User: Which surface of the target does this 81-residue minibinder cover? The target is the HD subdomain metal-dependent phosphohydrolase from Bacillus.

Target sequence: MNIEGIEMEVRCTGDVCSDALEFLRRHNHEKTAEHSIRVKQAAERLANRFHVPAQKAGIAGMMHDIRGVIPNEKRIAAAEALGIDILPEERIFPMIIHQKLSKVMARDLFQVADEDILNAIECHTTLKKILPSSTLSCFQRTK

Starting binder: GASEEERAMMERIYEMAQGSEAYDDGLEYAAEKYGVEEDEVTIDQLIEAAKEAIEVEDDPDTKDDYQQLVQILEQYKKVNQ

Predicted structure:
């Protein structure tokens, strides 16, 4: 599958983290690949500390920025080609679609079926959906 | 003030932005900069942290995402005053 000149085909081997790493490297996104490995490892350590499934946290961490192979200028067109409905506000602020893209790519290209993993990718906070946390705030209210 | 429709739209945009990498990285940076926990970071502190991140960010796509985050936060703040 080719979307906006980006080859999107993934060979699923049963090891989604290895598949994601190969995908990023094939697209010459080595810095993103190294970052994703570090996020995966950090997510696994944090999950172990809080006694939640480390493998799920690691997969979400590895995949959180998989959409990074898509340049910002192409992300709306790529999302539409992936069957994502684009809201008017998402056209104004395309940055808020980043997590939908990574989630849909994980689900449809990498065959990730686990909803806990997919929700963690969509929230960009790979550990916040898995962990109980007043210490992992993803929302700031005026105090 | 802002209309009810404008306020509702910015509420949705703000909630969707809170799932973004730029938002979470901005919170972490602000918490470190101001010496507070991430759940104690105010919207003003997050705006200032994101503006600083823009100035030091080398990746143009990441810089663009921080710029959009600042716009979202400033508009959200405006419609809720």
């Amino acid at each position: 599958m080719n979307i906006e000149g980006i080859e999107m085909e993934v060979r699923c081997t049963g090891d989604v983290c290895s598949d994601a790493l190969e995908f990023l490297r094939r697209h010459n996104h080595e810095k993103t690949a190294e970052h994703s490995i570090r996020v995966k490892q950090a997510a696994e350590r944090l999950a172990n500390r809080f006694h939640v499934p480390a493998q799920k946290a690691g997969i979400a961490g590895m995949m959180h920025d998989i959409r990074g192979v898509i340049p910002n200028e192409k992300r709306i067109a790529a999302a539409e080609a992936l069957g994502i409905d684009i809201l008017p506000e998402e056209r104004i602020f395309p940055m808020i679609i980043h997590q939908k893209l990574s989630k849909v790519m994980a689900r449809d290209l990498f065959q990730v079926a686990d909803e806990d993993i997919l929700n963690a990718i969509e929230c960009h906070t790979t550990l916040k959906k898995i962990l109980p946390s007043s210490t992992l705030s993803c929302f700031q209210r005026t105090k | 003030g802002a209309s009810e429709e404008e306020r509702a739209m910015m509420e949705r945009i703000y909630e969707m932005a809170q799932g973004s990498e730029a938002y979470d990285d901005g919170l972490e940076y602000a918490a470190e900069k101001y010496g507070v926990e991430e759940d104690e970071v105010t919207i003003d502190q997050l705006i200032e942290a994101a503006k600083e991140a823009i100035e030091v960010e080398d990746d143009p796509d990441t810089k663009d995402d921080y710029q959009q985050l600042v716009q979202i936060l400033e508009q959200y703040k405006k419609v809720n005053q």

Model: It covers a hydrophobic patch formed by the target's F93, M95 and I96, using binder I13 and M16 in helix 1, S20 in the following loop, and Q68, Q71 and I72 in helix 4. Alongside, binder D61, D64 and D65 meet a polar patch of target R67, N72 and R75, while binder R12 pairs with target E89. All structures and outcomes here are computed predictions, with no measurements behind them.

User: With I13T and Q68M, is binding to the target diminished?

Model: No, predicted binding is enhanced, and this candidate becomes the parent sequence. Binder T13 keeps target F93 and I96 but loses E89. M68 gives up a hydrogen bond to the target's M95 backbone and adds P94 to its packing against F93 and M95. The binder shifts, bringing its M9, M10 and L69 onto target E89, F93 and M95 respectively, while its D65 loses R67 and its I72 loses M95. Methionine plausibly suits this nonpolar surface, though neither substitution can be credited alone.

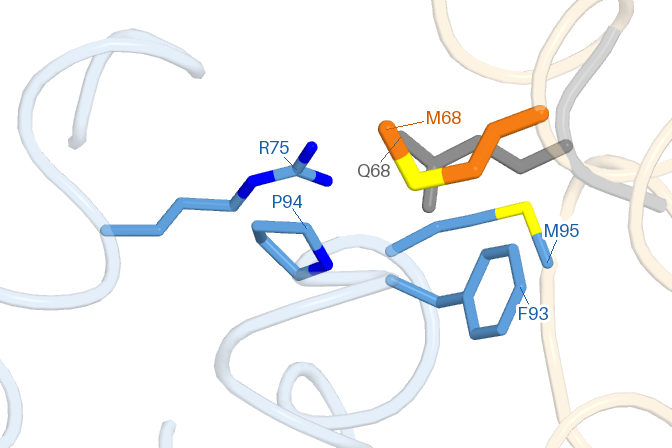
Q68M beside target R75, F93, P94 and M95, with the old side chain gray, the new one orange and target residues blue. These views use one predicted model apiece and draw its polar contacts as dashes; a bond that most other predictions lack is treated as absent in the text.

User: Do T13V and M16L reduce the binder's affinity?

Model: No, predicted affinity seems steady, and the parent sequence stays. In helix 1, V13 adds target E89 to its contacts with F93 and I96. L16 keeps target I96, loses E90 and makes a backbone hydrogen bond to Q99. Side chains of similar size apparently cover this patch equally well.

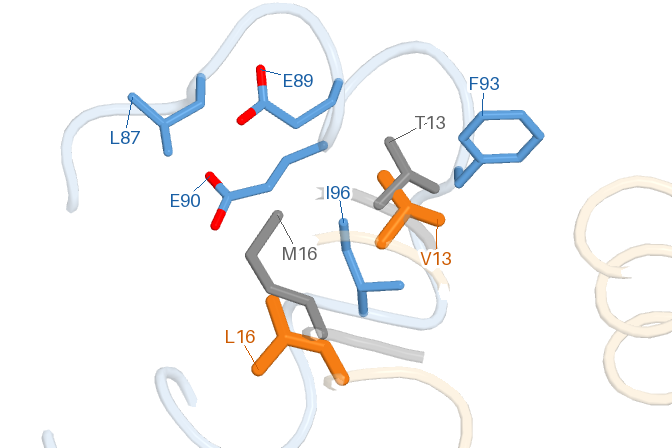
T13V and M16L with target L87, E89, E90, F93 and I96.

User: Summarise the binding consequence of S20T.

Model: Enhanced binding is predicted, so T20 is carried forward. This loop residue rests against target M95 before and after. The extra methyl group may improve the fit or steady the loop, but the contacts alone don't explain the gain.

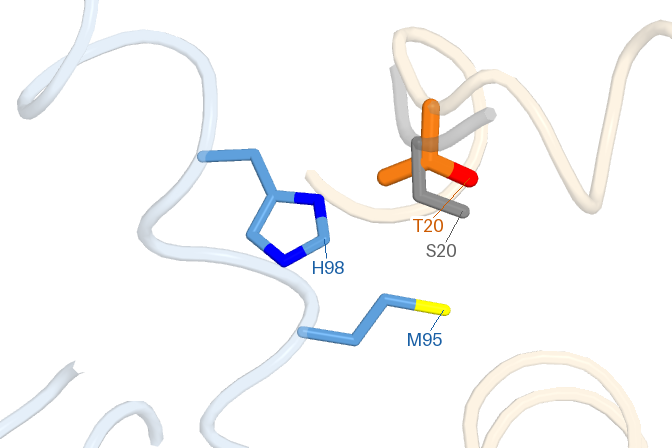
S20T near target M95 and H98.

User: Is the candidate with G19R and D24S an improvement over the parent sequence?

Model: Yes, a predicted improvement, and both substitutions are kept. At the end of helix 1, the backbone of residue 19 switches its hydrogen bonding from target Q99 and T125 to H124. Residue 24, in helix 2, only grazes target K128 either way. Arginine may support the helix better than flexible glycine, but its effect isn't isolated.

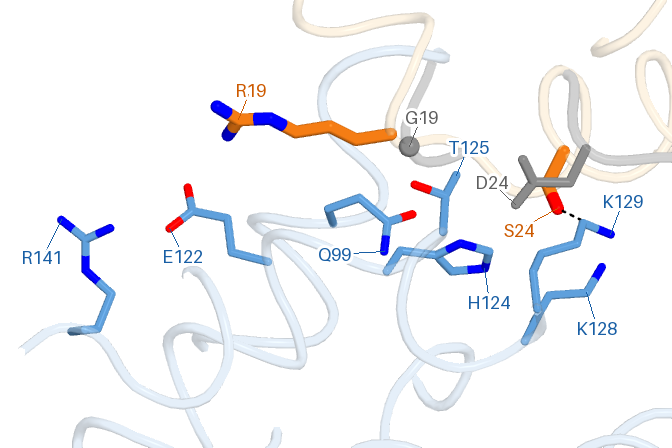
G19R and D24S among target residues including Q99, H124, T125 and K128.

User: Would D25Y with I72Y make a stronger or a weaker candidate?

Model: Much weaker, the prediction suggests. Y25 in helix 2 loses a faint contact with target K128, while Y72 in helix 4 reaches target I92 as well as F93. Helix 1 gains contacts at target P88 and E89, but its M10 leaves F93 and its T13 leaves both F93 and I96. The bulky ring at 72 may crowd that helix off the hydrophobic patch, though D25Y could contribute.

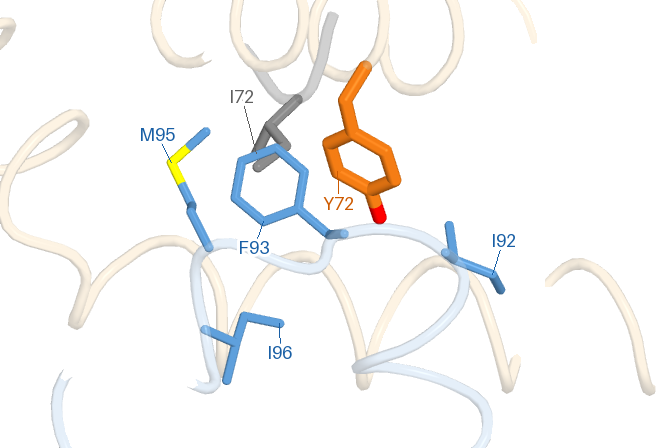
I72Y with target I92, F93, M95 and I96.

User: With E28D and D64V, is binding diminished?

Model: Yes, predicted binding is greatly diminished. D28 in helix 2 loses only a marginal contact with target K128, but V64 in helix 4 forfeits a hydrogen bond to target N72 and a salt bridge to R75. The binder shifts, and its D61 also loses a bond to the N72 backbone. Valine's side chain can make no such polar bonds, so it is the likelier cause.

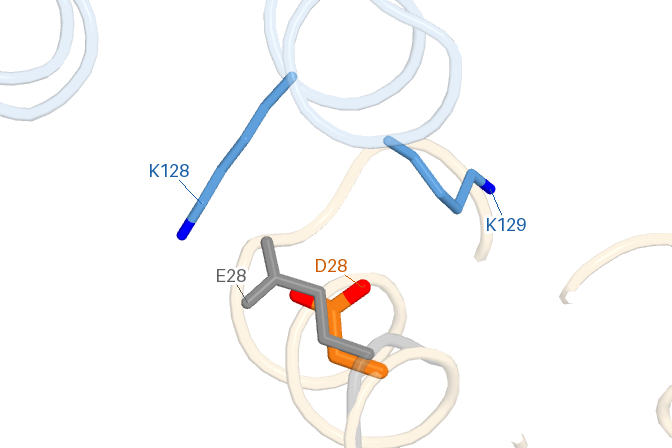
E28D near target K128 and K129.

User: Do D61G and M68F reduce affinity?

Model: Yes, modelled affinity seems to decrease. In helix 4, G61 keeps its backbone hydrogen bond to target N72 but loses the side chain's bond and packing there. F68 touches the same target F93, P94 and M95 as methionine, while binder E21 loses its bond to target H64. Either the missing aspartate or the rigid ring could be responsible.

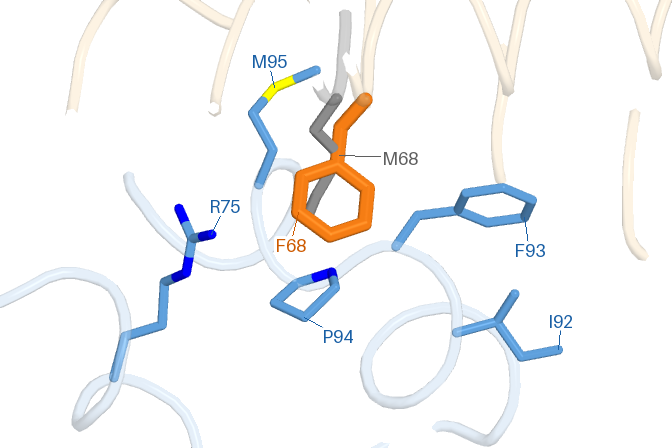
M68F with target R75, I92, F93, P94 and M95.

User: What is the binding consequence of D61R?

Model: Reduced binding is predicted. R61 still touches target N72, but its side chain now bonds to the backbone of target G68 and lies close to target R67. Repulsion between the two positive charges probably outweighs the new contacts.

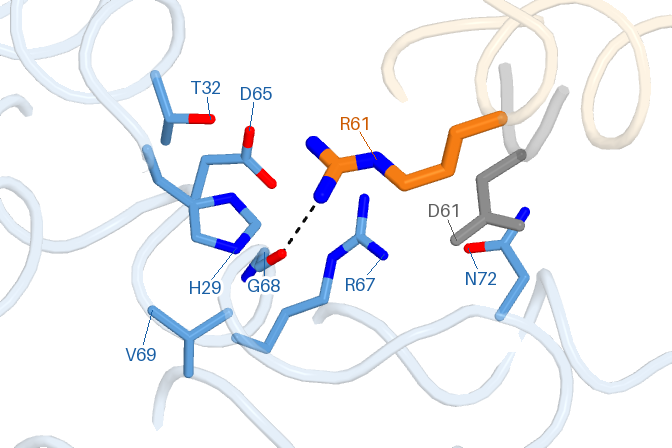
D61R among target residues including R67, G68 and N72.

User: Do M10R and D64N improve on the parent sequence?

Model: No, they are a large predicted step backward. R10 in helix 1 loses methionine's packing against target F93, and N64 holds neither target N72 nor R75. Binder Q71 picks up F93, but binder T13 leaves I96, and binder E21 loses its bonds to target H35 and H64. Disturbing the hydrophobic and polar patches together may explain the size of the drop.

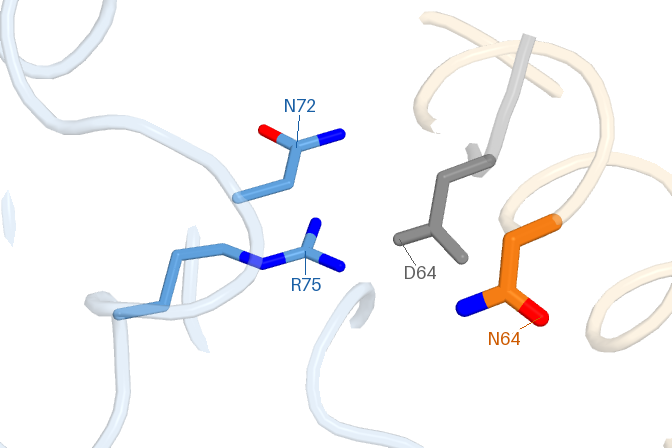
D64N beside target N72 and R75.

User: Would D65N make a stronger or a weaker candidate?

Model: Neither; it seems equivalent in the prediction, so the parent sequence stands. Binder N65 keeps the bond to target N72 and the packing against M95, and replaces the R75 salt bridge with a hydrogen bond. Binder E38 also gains a salt bridge to target K129. The charge at 65 appears dispensable when those partners stay engaged.

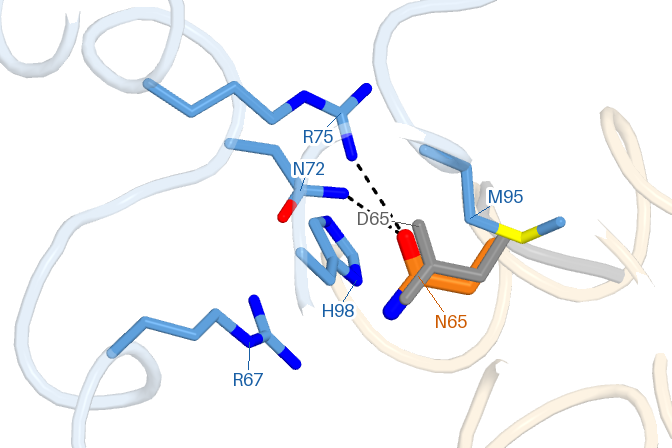
Binder D65N with target R67, N72, R75, M95 and H98.

User: With R12G and L69T, is binding diminished?

Model: No, computed binding is undiminished, though with no gain to carry forward. G12 in helix 1 loses the salt bridge to target E89, and T69 in helix 4 scarcely reaches target M95, where leucine packs. Neither contact seems essential.

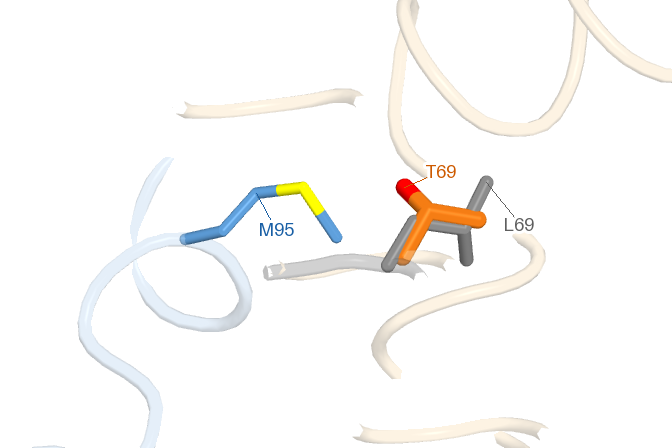
L69T beside target M95.

User: Do D25A and D64S reduce affinity?

Model: Yes, affinity is expected to decrease. Binder A25 loses a glancing contact with target K128. S64 only brushes target N72, without aspartate's hydrogen bond or its salt bridge to R75. Serine is probably too short, and lacks the charge, although D25A isn't ruled out.

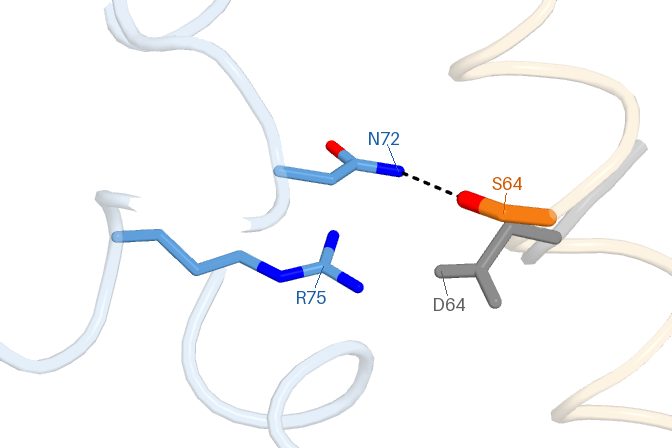
D64S with target N72 and R75.

User: Summarise what R12K and E28K do to binding.

Model: Predicted binding is essentially unaltered, and neither is kept. Binder K12 preserves the salt bridge to target E89 and also packs against it, as suits another long, positive side chain. K28 loses a slight contact with target K128 that apparently matters little.

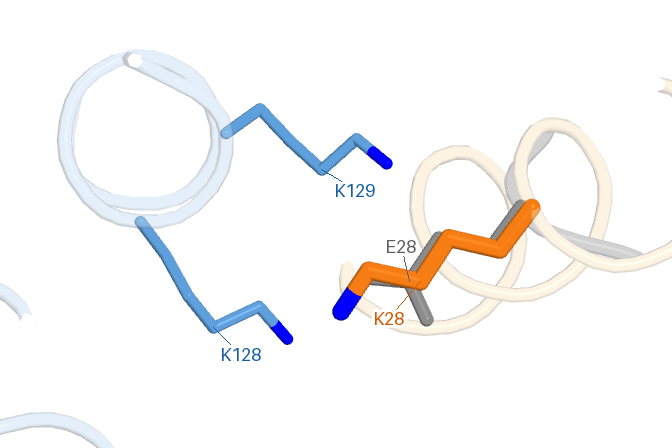
E28K near target K128 and K129.

User: Is M10R alone an improvement over the parent sequence?

Model: No, it's a predicted step backward. Binder R10 again leaves target F93, and binder D64 loses its bond to target N72. New contacts from binder M16 to L87 and Q71 to F93 don't compensate. The aromatic ring seems to prefer a nonpolar neighbour, and the steeper fall with D64N included suggests that substitution does harm of its own.

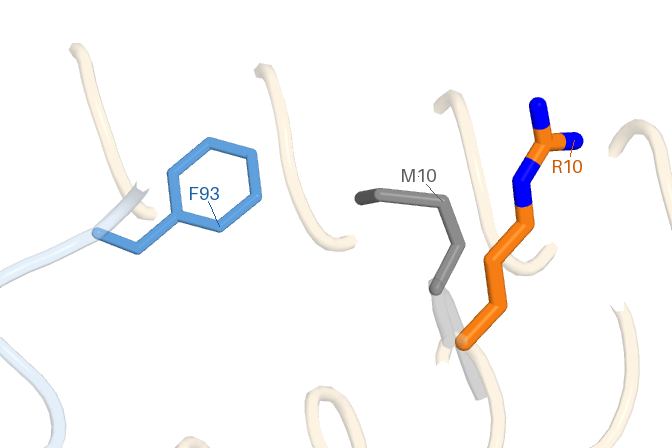
M10R beside target F93.

User: Would T13N with D65S be a stronger or a weaker candidate?

Model: Far weaker, by the prediction. In the parent sequence, T13 lies against target F93 and I96, while D65 engages target N72, R75 and M95. This candidate can't be placed reliably on the target, so its contacts are unknown. A polar amide may suit the hydrophobic patch poorly and serine may fall short of R75, but both ideas are conjecture.

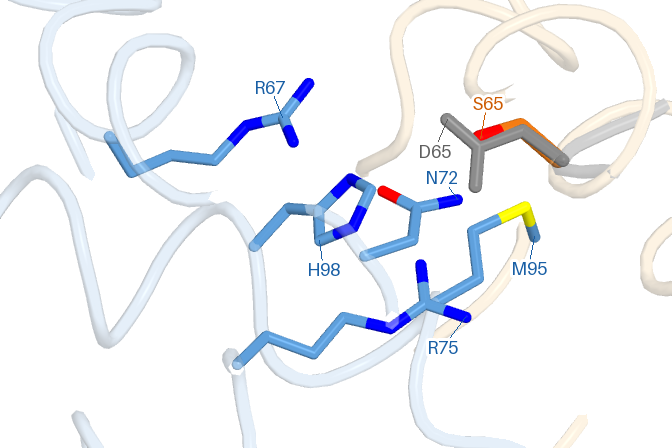
Binder D65S, laid onto the parent sequence's pose, with target R67, N72, R75, M95 and H98.

User: With D64Q, is binding diminished?

Model: Yes, modelled binding is diminished. Binder Q64 still hydrogen-bonds to target N72 but has no salt bridge to R75. As a lone substitution, it suggests that the negative charge matters here, in line with the candidates carrying valine, asparagine or serine.

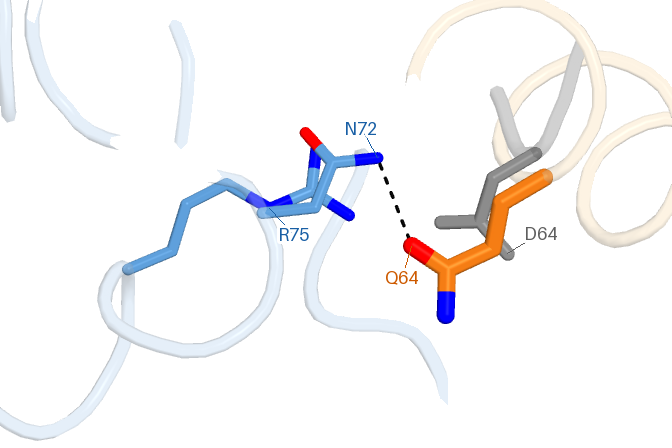
D64Q beside target N72 and R75.

User: Do A22L and D65S reduce affinity?

Model: Yes, predicted affinity seems to decrease. L22 in helix 2 packs against target M95, which alanine hardly reaches. Binder S65 keeps target N72 but loses R75 and M95, and binder I72 replaces L69 against M95. Since asparagine is tolerated at 65, serine's shorter reach is a likelier problem than its neutrality, though L22 may share responsibility.

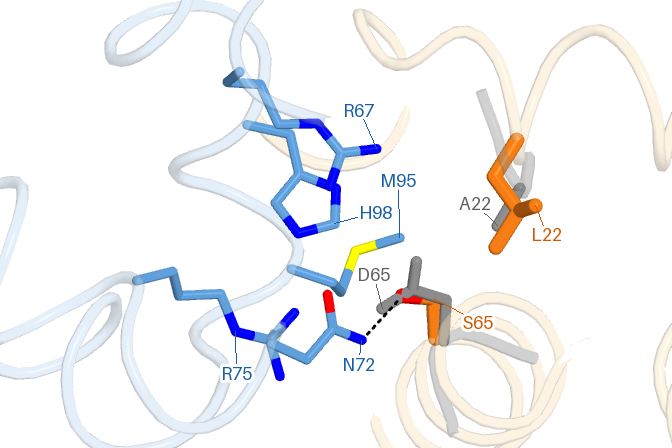
Binder D65S and A22L with target R67, N72, R75, M95 and H98.

User: What is the binding consequence of A22R?

Model: Binding is predicted to be about the same, so A22 stays. Binder R22 gains packing against target M95 but brings its positive charge near target R67. The two effects may cancel.

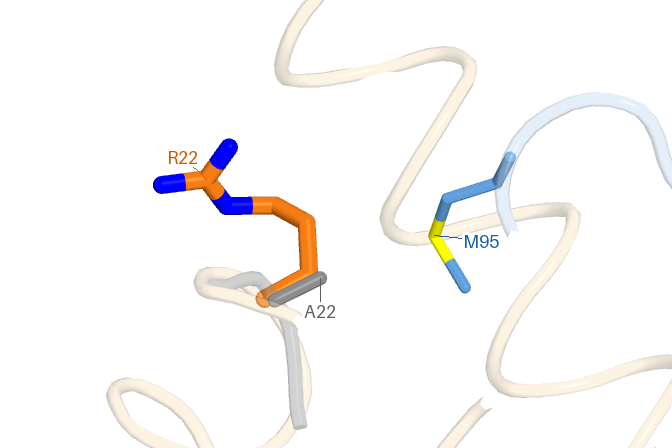
A22R beside target M95.

User: Which design is best overall, and what does this target want from a binder?

Model: The best carries I13T, G19R, S20T, D24S and Q68M. It is predicted to bind far better than the start, with a confidently modelled interface.

Final binder: GASEEERAMMERTYEMAQRTEAYSDGLEYAAEKYGVEEDEVTIDQLIEAAKEAIEVEDDPDTKDDYQMLVQILEQYKKVNQ

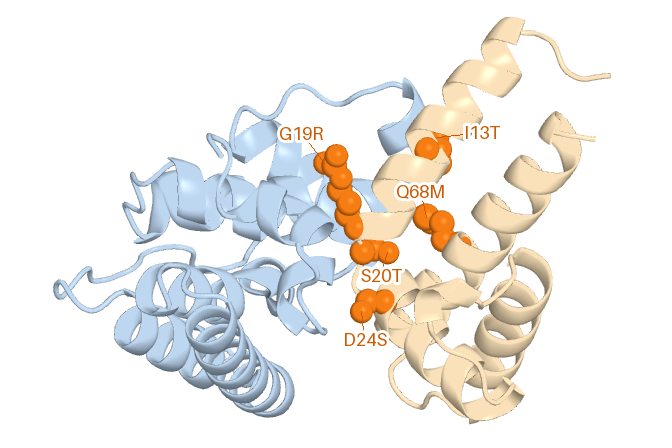
The whole final complex, with the target pale blue, the binder pale orange and side chains that differ from the start as orange spheres.

The predictions favor moderately sized, largely nonpolar side chains over the target's F93 to I96 patch: methionine at binder position 10, threonine or valine at 13, methionine or leucine at 16, threonine at 20, methionine at 68 and isoleucine at 72. Of the retained substitutions, only S20T shows its benefit in isolation.

Facing target N72 and R75, they favor aspartate at binder 61 and especially 64, with aspartate or asparagine at 65. In the final model, binder E21 also bonds to target H35, H64 and H124, and the backbone of binder R19 to H124. Binder positions 12 and 69 appear more forgiving.

The predictions argue against arginine at binder 10 or 61 and against removing the charge at 64. They also disfavor asparagine at 13, glycine at 61, serine at 65 and aromatic rings at 68 or 72, although that evidence comes only from paired substitutions.